Designing a minibinder for a bacterial FMN-binding domain-containing protein

The target, a bacterial FMN-binding domain-containing protein or one domain of it, has this sequence: MVGGRDRVRRSVFTVTRNEATAGFVVVIEEIGKHRPITFAVGVRADGKVNDLAVLAYREAYGGEIRDRRFLGQYRGKALPDALLPHQDIRNISGATLSVQATGRAARKAIAVLRATGDLQ

The starting binder, with 84 residues and three helices, has this one: SDPFAKVIRPLYPVYRKEFKKEVKAENKKMTKAQLKRRLAGLQKMLAALEAAEVAMFPSEDEKQHLIATTKDSIALTKKAIAAA

Here is the predicted structure of the unmutated complex.
Amino acid sequence: MVGGRDRVRRSVFTVTRNEATAGFVVVIEEIGKHRPITFAVGVRADGKVNDLAVLAYREAYGGEIRDRRFLGQYRGKALPDALLPHQDIRNISGATLSVQATGRAARKAIAVLRATGDLQ
Amino acid sequence: SDPFAKVIRPLYPVYRKEFKKEVKAENKKMTKAQLKRRLAGLQKMLAALEAAEVAMFPSEDEKQHLIATTKDSIALTKKAIAAA
Repeated sequence: MVGGRDRVRRSVFTVTRNEATAGFVVVIEEIGKHRPITFAVGVRADGKVNDLAVLAYREAYGGEIRDRRFLGQYRGKALPDALLPHQDIRNISGATLSVQATGRAARKAIAVLRATGDLQ
Repeated sequence: SDPFAKVIRPLYPVYRKEFKKEVKAENKKMTKAQLKRRLAGLQKMLAALEAAEVAMFPSEDEKQHLIATTKDSIALTKKAIAAA
């Protein structure tokens, strides 16, 4: 059986610019209401979120999290930030569970990169 | 020229392929009544995606990816209903 580190490595992609590491992209799944949402989370080499994209959305409701203005709120966030609706993230009425899942995905992506040793 | 976008963009077809497998497997476990409800939800989702302005998405590629995966799901779900 392949260990958990190997599985995580296959979900982590290095981002380079001018032959230097600019950051990483991590694929994270988090349950919104009932089903997983698959995110691609861009994390800069300094541990701050660069961007988020939704790779798969599986429910009829809450898909407003795909909105550029919503996802843009996460740019510059890091582990000390709450990443919570009604705190440092504007909520979307009718999509609160998906908003909460987005915050968890961002936090988990950074945590994964620290655990793999990609971030210091 | 965002280097993060260059890494993310190729992930869309990979996850589209995996998502099709997932939908197919889930549909095999569902009753005809459940499949009809799924189809109705998917059709509402497609209508909302097609009506949304491209500016509401990170890019046109990402809008088209989400539309394509929803259309895939609709086609697979219609096929499962016919077989059920």

The site is a face of the target's strands with neighboring loops and a helical stretch. Binder helix 1 lies across the strands, helix 2 reaches a target loop, and helix 3 and the loop before it approach target R66 and R68. All structures and outcomes here are computational predictions, and none has been measured by experiment. Each trial is compared with the best design so far, called the parent sequence.

1. Binder Y12 rests against target L55, and binder R38 sits near the like charge of target R35. What happens with Y12I and R38Q together? The calculation strongly disfavors the pair, and the starting design remains the parent sequence. The variant cannot be placed reliably on the target. Losing the tyrosine ring may cost more than easing the repulsion gains, but neither change is tested alone.

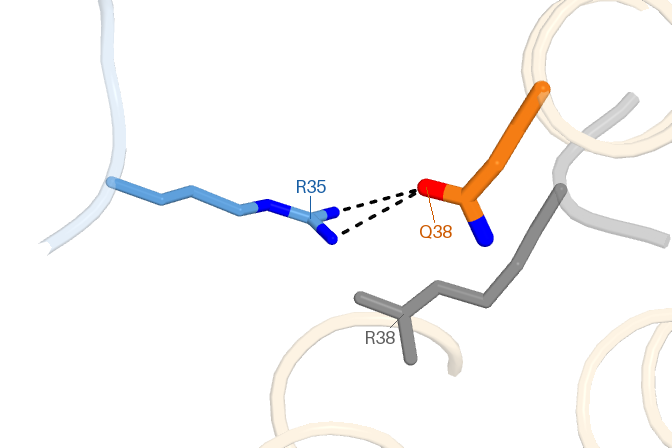
R38Q is shown near target R35, with the old side chain in gray, the new one in orange and the target in blue. In every panel, a dashed line is a polar contact in that particular model; the text counts only contacts that most of the models share.

2. Early in helix 1, binder F4 nestles among target V15, G23, G42, V43, R44 and N50. How does the larger ring of F4W fare? It comes out about even and is not kept. Tryptophan retains those neighbors, reaches target A22 and hydrogen-bonds to the backbone of target F24 and V43. The pocket apparently has room for it, though the added contacts bring no predicted advantage.

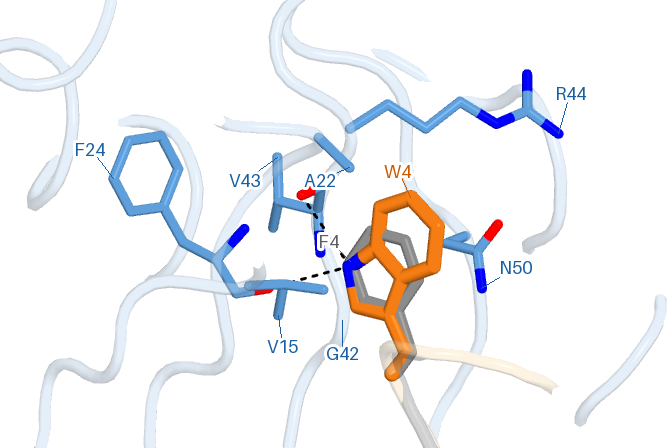
F4W is shown among target V15, A22, F24, G42, V43, R44 and N50.

3. What if F4N puts a small polar group in that pocket, E26I removes a helix 1 salt bridge to target R35, and E62Y alters a helix 3 residue that has no consistent partner? This combination is heavily disfavored and set aside. No dependable binding arrangement emerges. Loss of the ring, the charge pair or both could be responsible.

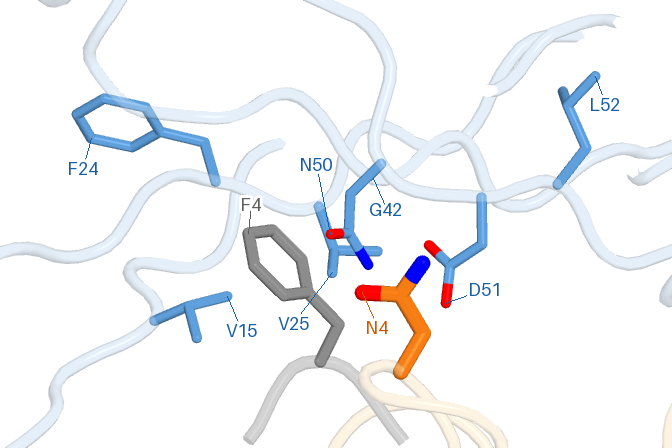
F4N is overlaid on the earlier design's pose, with target V15, F24, V25, G42, N50, D51 and L52.

4. In the loop between helices 2 and 3, binder M56 shares a backbone hydrogen bond with target R68. Does M56K make a difference? The calculation favors it, and K56 enters the parent sequence. The backbone bond persists, and binder P58 now leans against target R68. The loop may settle differently, but no new contact of the lysine itself explains the gain.

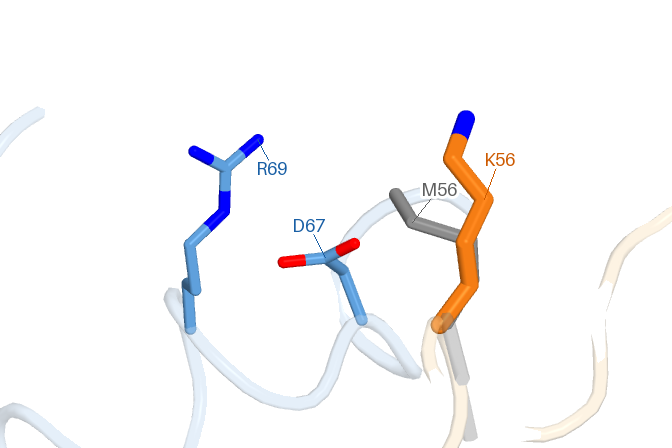
M56K is shown beside target D67 and R69.

5. Binder I8, in helix 1, lies against target V25 and A40. What does the extra bulk of I8W do? It is disfavored, so isoleucine stays. Tryptophan additionally reaches target D51, L52 and A53, but binder E22 loses its packing against target R58, as does binder P58 against target R68. A large ring here may shift the binder at the expense of distant contacts.

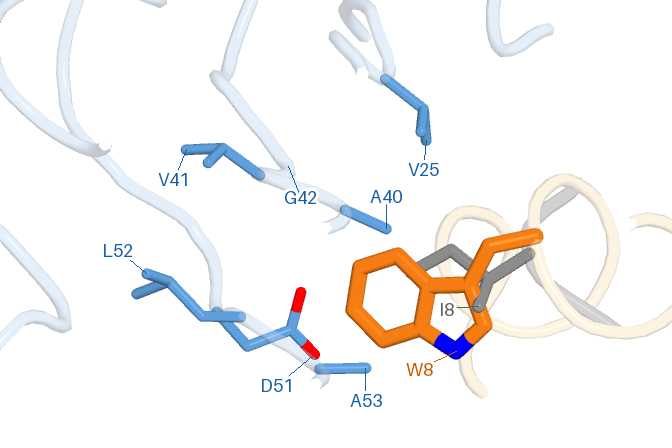
I8W is shown with target V25, A40, V41, G42, D51, L52 and A53.

6. Binder D2, just before helix 1, is near the like charge of target D51, while binder E22 in that helix forms a salt bridge with target R58. What comes of D2N with E22K? The calculation has no real preference, and the parent sequence stands. Binder N2 hydrogen-bonds to target D51, and binder K22 pairs with target E29 but sits near positive target R58. Easing one repulsion while creating another may balance out.

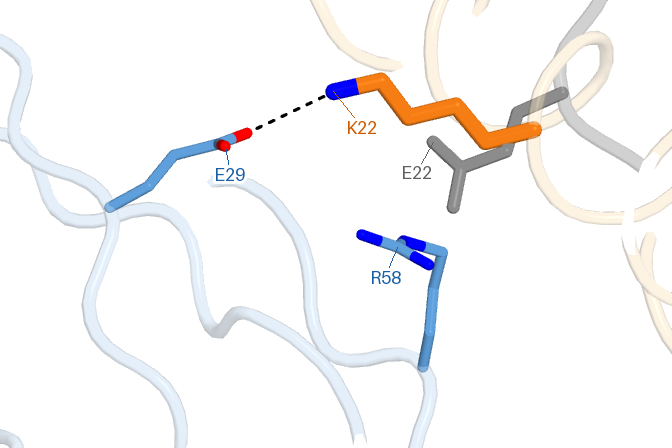
E22K is shown with target E29 and R58.

7. F4Y adds a hydroxyl to the binder ring that sits over target G23 and G42. Does that matter? The result is essentially level, and phenylalanine is retained. Tyrosine keeps most of the pocket contacts and hydrogen-bonds to the backbone of target A22. As with tryptophan, the aromatic ring seems to count for more than an added polar bond.

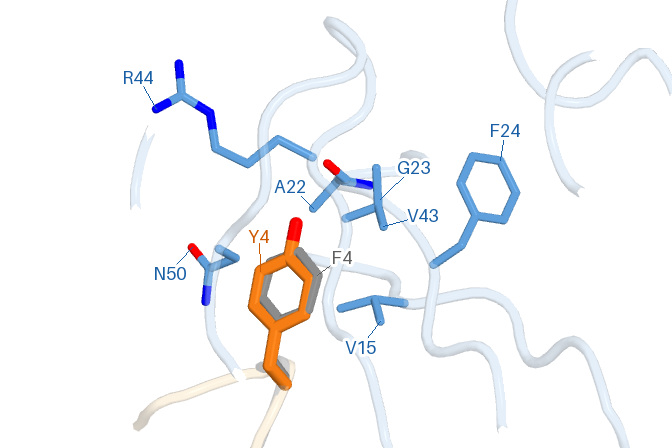
F4Y is shown among target V15, A22, G23, F24, V43, R44 and N50.

8. Binder L11, in helix 1, touches target F13 and L55, and binder E22 pairs with target R58. How do L11W and E22R fare together? They are strongly disfavored, and neither is kept. The model finds no trustworthy placement for the binder. Crowding by tryptophan and repulsion between arginines are both plausible, but cannot be told apart here.

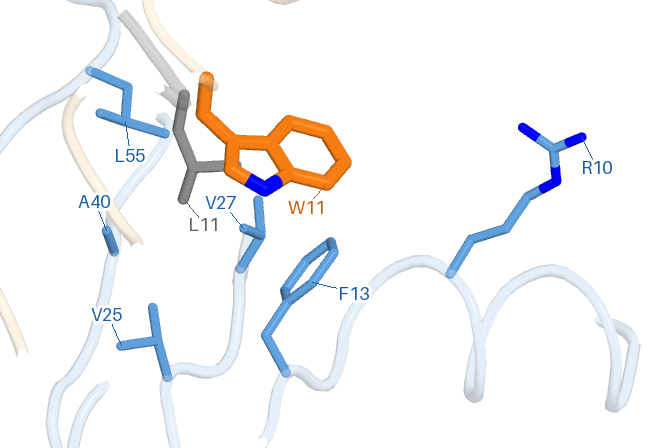
L11W is shown with target R10, F13, V25, V27, A40 and L55.

9. What happens when F4I puts a branched aliphatic side chain in the pocket by target V15 and V43? The change is disfavored by the calculation and dropped. Isoleucine misses target V43, and binder P3 loses touch with target V15, although binder D2 gains a hydrogen bond to target N50. Hydrophobicity alone seems not to replace a broad, flat ring.

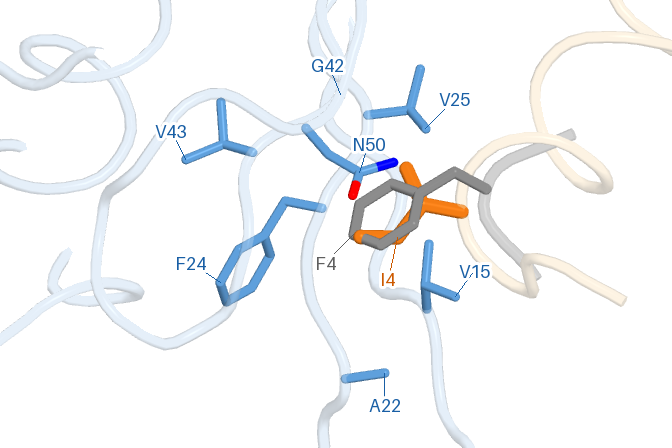
F4I is shown among target V15, A22, F24, V25, G42, V43 and N50.

10. Binder M45 in helix 2 grazes target E59. In the binder loop, A55 brushes target R68, and P58 rests against target R68 and L71. What do M45K, A55E and P58S do together? The set is favored, and all three join the parent sequence. Binder K45 hydrogen-bonds to the backbone of target Y57. The backbones of binder E55, K56 and S58 bond to those of target R68, D67 and R66, respectively. Binder K56 also forms a salt bridge with target D67, and binder F57 and S58 meet target R66 and A53. Replacing proline frees a backbone NH and may help the loop realign, though no single change can be credited.

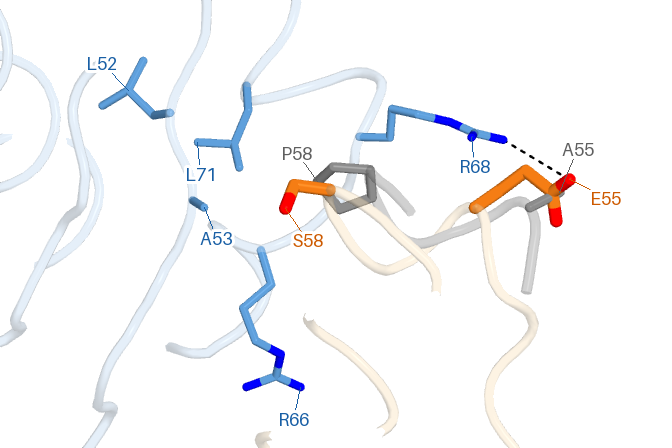
P58S and A55E are shown with target L52, A53, R66, R68 and L71.

11. Along binder helix 1, F4 fills its pocket, F19 touches target A56 and R58, and E22 bridges to target R35 and R58. What follows from F4P, F19D and E22Q? The calculation disfavors them by a wide margin, leaving the parent sequence as it is. No reliable complex is predicted. Two rings and the salt bridges are removed at once, and proline may also distort the helix.

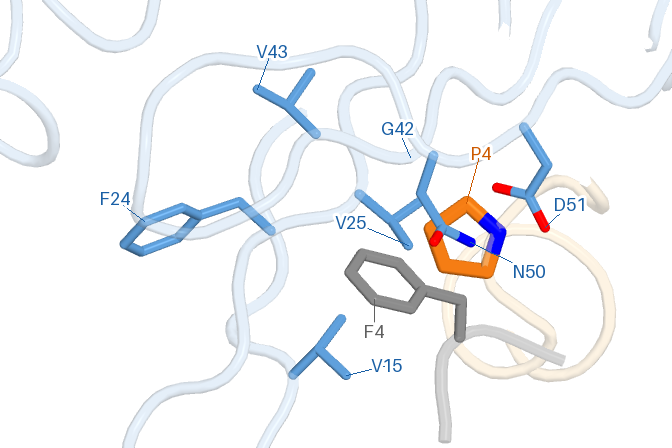
F4P is overlaid on the earlier design's pose, with target V15, F24, V25, G42, V43, N50 and D51.

12. Binder Y15, midway along helix 1, spans target V27, T38 and L55. What is the effect of Y15L? Leucine is disfavored, and tyrosine stays. Of those partners only target L55 remains, while binder E62 loses the hold it has acquired on target V54 and binder E22 its packing against target R58. The tyrosine's reach probably helps seat the binder across the strands.

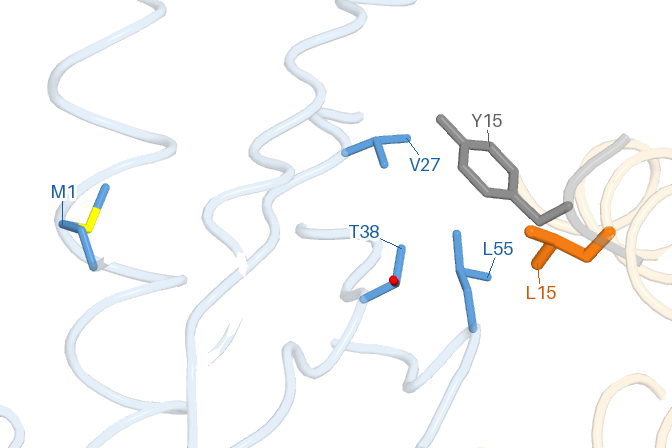
Y15L is shown with target M1, V27, T38 and L55.

13. Binder L11 contacts target F13 and L55, binder E18 in the same helix has no regular partner, and binder K56 pairs with target D67. Where do L11V, E18Y and K56Y lead? The variant is strongly disfavored and discarded. Binder V11 no longer reaches target L55, and binder Y18 only skims target R7. Binder Y56 gains contacts with target G63, E64 and R66 but gives up the salt bridge. That loss and thinner packing along helix 1 may outweigh the additions.

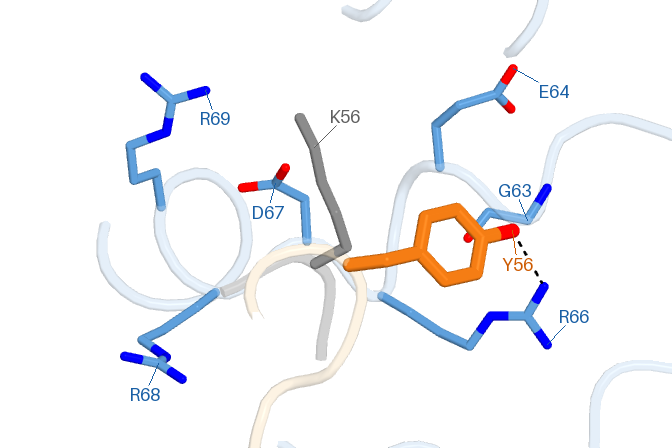
K56Y is shown with target G63, E64, R66, D67, R68 and R69.

14. Suppose L11F enlarges the binder side chain next to target F13 and L55, while K45E reverses the charge of the one bonded to the backbone of target Y57. What results? The calculation weighs heavily against the pair, and neither is adopted. Binder F11 adds a contact with target V27, but binder E45 loses the hydrogen bond and merely brushes target A60. Bonds from binder K56 and E62 to the target backbone also disappear. Glutamate's inability to donate lysine's hydrogen bond may matter, as may displacement by the larger ring.

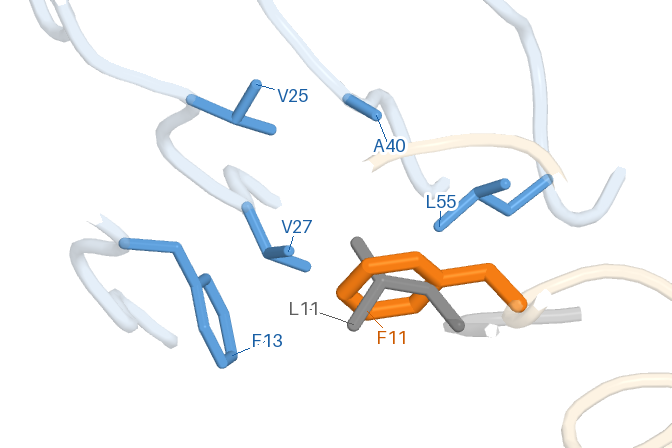
L11F is shown with target F13, V25, V27, A40 and L55.

15. D2Y removes the binder's negative charge near target D51, and L11P replaces the leucine against target F13 and L55. How does this pairing do? It is sharply disfavored and goes no further. The binder's position becomes too uncertain to read contacts from. Proline within helix 1 is a likely cause, since it interrupts helical hydrogen bonding, but D2Y may contribute.

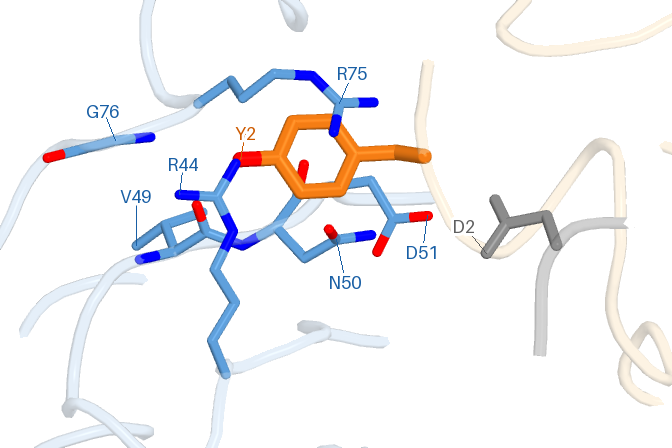
D2Y is overlaid on the earlier design's pose, with target R44, V49, N50, D51, R75 and G76.

16. In helix 3, binder E62 hydrogen-bonds to the backbone of target V54, and binder L66 lies against target R66. What about E62P with L66V? The calculation disfavors them, so the parent sequence holds. Valine still touches target R66, but proline has no lasting contact, and binder F19 and K45 lose their interactions with target A56, Y57 and R58. Losing the glutamate's bond may loosen the wider fit, though its role is not isolated.

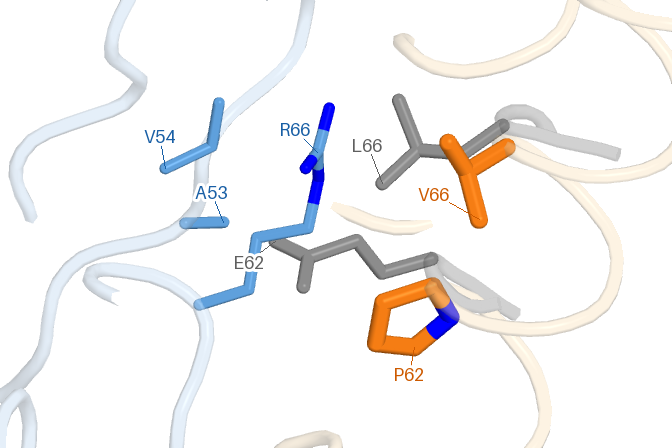
E62P and L66V are shown with target A53, V54 and R66.

17. Binder T69 and S73, farther along helix 3, make no sustained contact with the target. Do T69S and S73A have any effect? They are favored by the calculation, and both pass into the parent sequence. Neither new residue engages the target, and binder F19 and L66 lose their packing against it, so the contacts do not explain the gain. Alanine's preference for helices is one possible contribution.

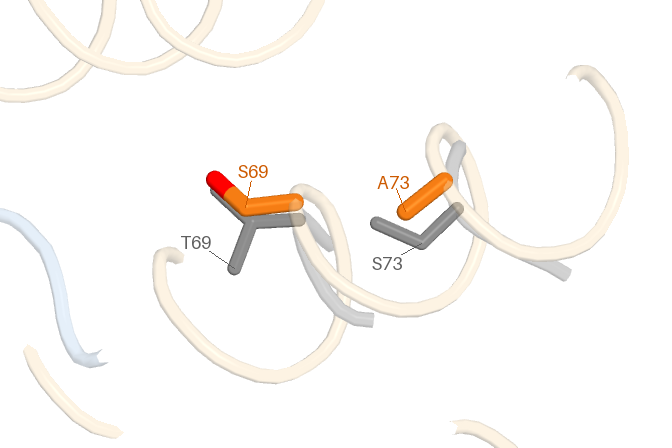
T69S and S73A are shown, with no target residue close enough to draw.

18. Binder F4 still sits among target V15, G23, G42, V43, R44 and N50. How does F4L compare? Leucine is strongly disfavored and is not carried forward. It touches target V25, G42 and D51, leaving most of the ring's partners behind, and binder P3 again parts from target V15. Together with the isoleucine result, this suggests a pocket suited to aromatic shapes.

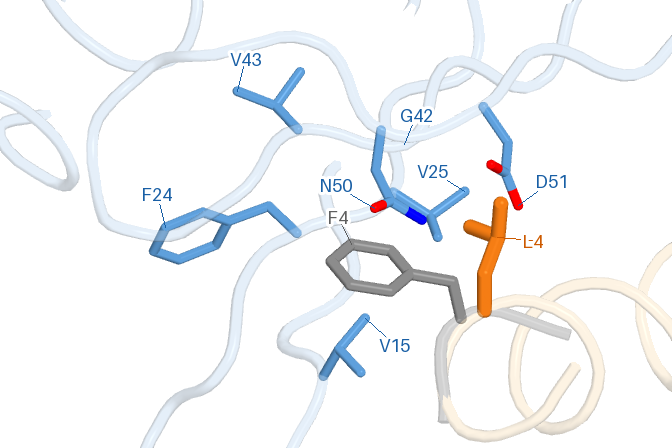
F4L is shown among target V15, F24, V25, G42, V43, N50 and D51.

19. Neither binder L42 in helix 2 nor binder A83 at the end of helix 3 has a regular target partner. What do L42A and A83K bring? The calculation is roughly indifferent, and the parent sequence is unchanged. The new residues make no consistent contact either, which may be why they matter little.

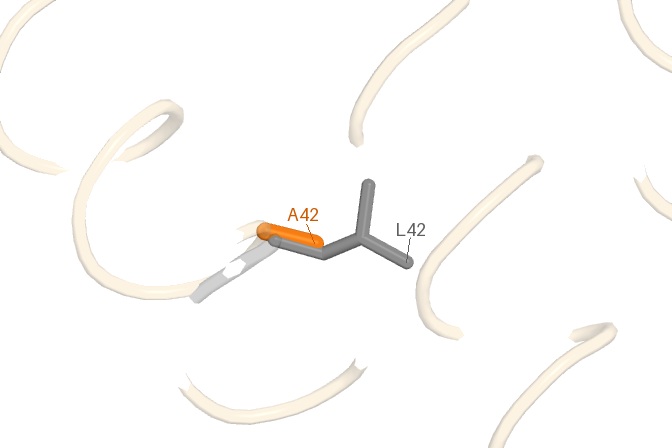
L42A is shown, with no target residue close enough to draw.

The best design overall comes from trial 17 and carries M45K, A55E, M56K, P58S, T69S and S73A. The calculation strongly favors it over the start and predicts its interface with confidence. Its sequence is: SDPFAKVIRPLYPVYRKEFKKEVKAENKKMTKAQLKRRLAGLQKKLAALEAAEVEKFSSEDEKQHLIASTKDAIALTKKAIAAA

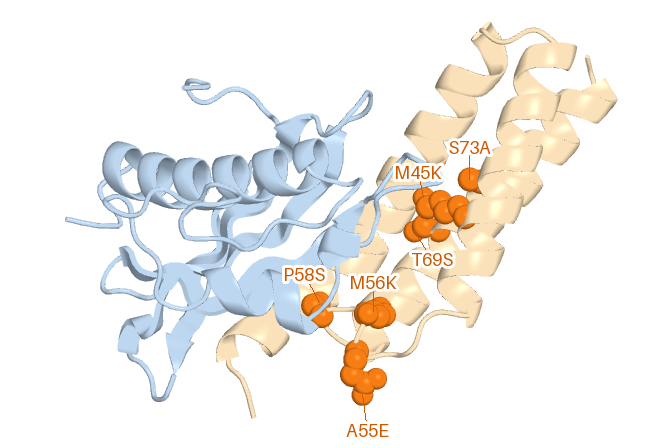
The whole final complex is shown with the target in pale blue, the binder in pale orange and the side chains that differ from the start as orange spheres.

Against this target, the predictions favor a binder whose first helix lays a hydrophobic face across the strands. The clearest preference is for an aromatic ring at binder position 4, where phenylalanine, tyrosine and tryptophan do about equally well. Isoleucine is preferred to tryptophan at position 8, and tyrosine to leucine at position 15. Binder L11 and Y12 cover target L55 and seem worth keeping, although their replacements are only tried alongside other changes. Farther along, acidic binder E22 and E26 complement target R35, and E22 also pairs with target R58, though a lysine at 22 is tolerated alongside D2N.

Beyond that helix, the predictions favor polar contacts with the target's backbone. Binder K45 reaches target Y57, binder E62 and H65 reach target V54 and L55, and the binder loop carrying E55, K56 and S58 runs along target R66 to R68, its lysine paired with target D67. Binder S69 and A73 are favored as a pair without engaging the target.

The predictions argue against aliphatic residues at binder position 4, a bulky ring at 8 and a shorter side chain at 15. With less certainty, because the changes come in groups, they also argue against proline at contact positions in the helices, an acid at 45 and loss of the positive charge at 56.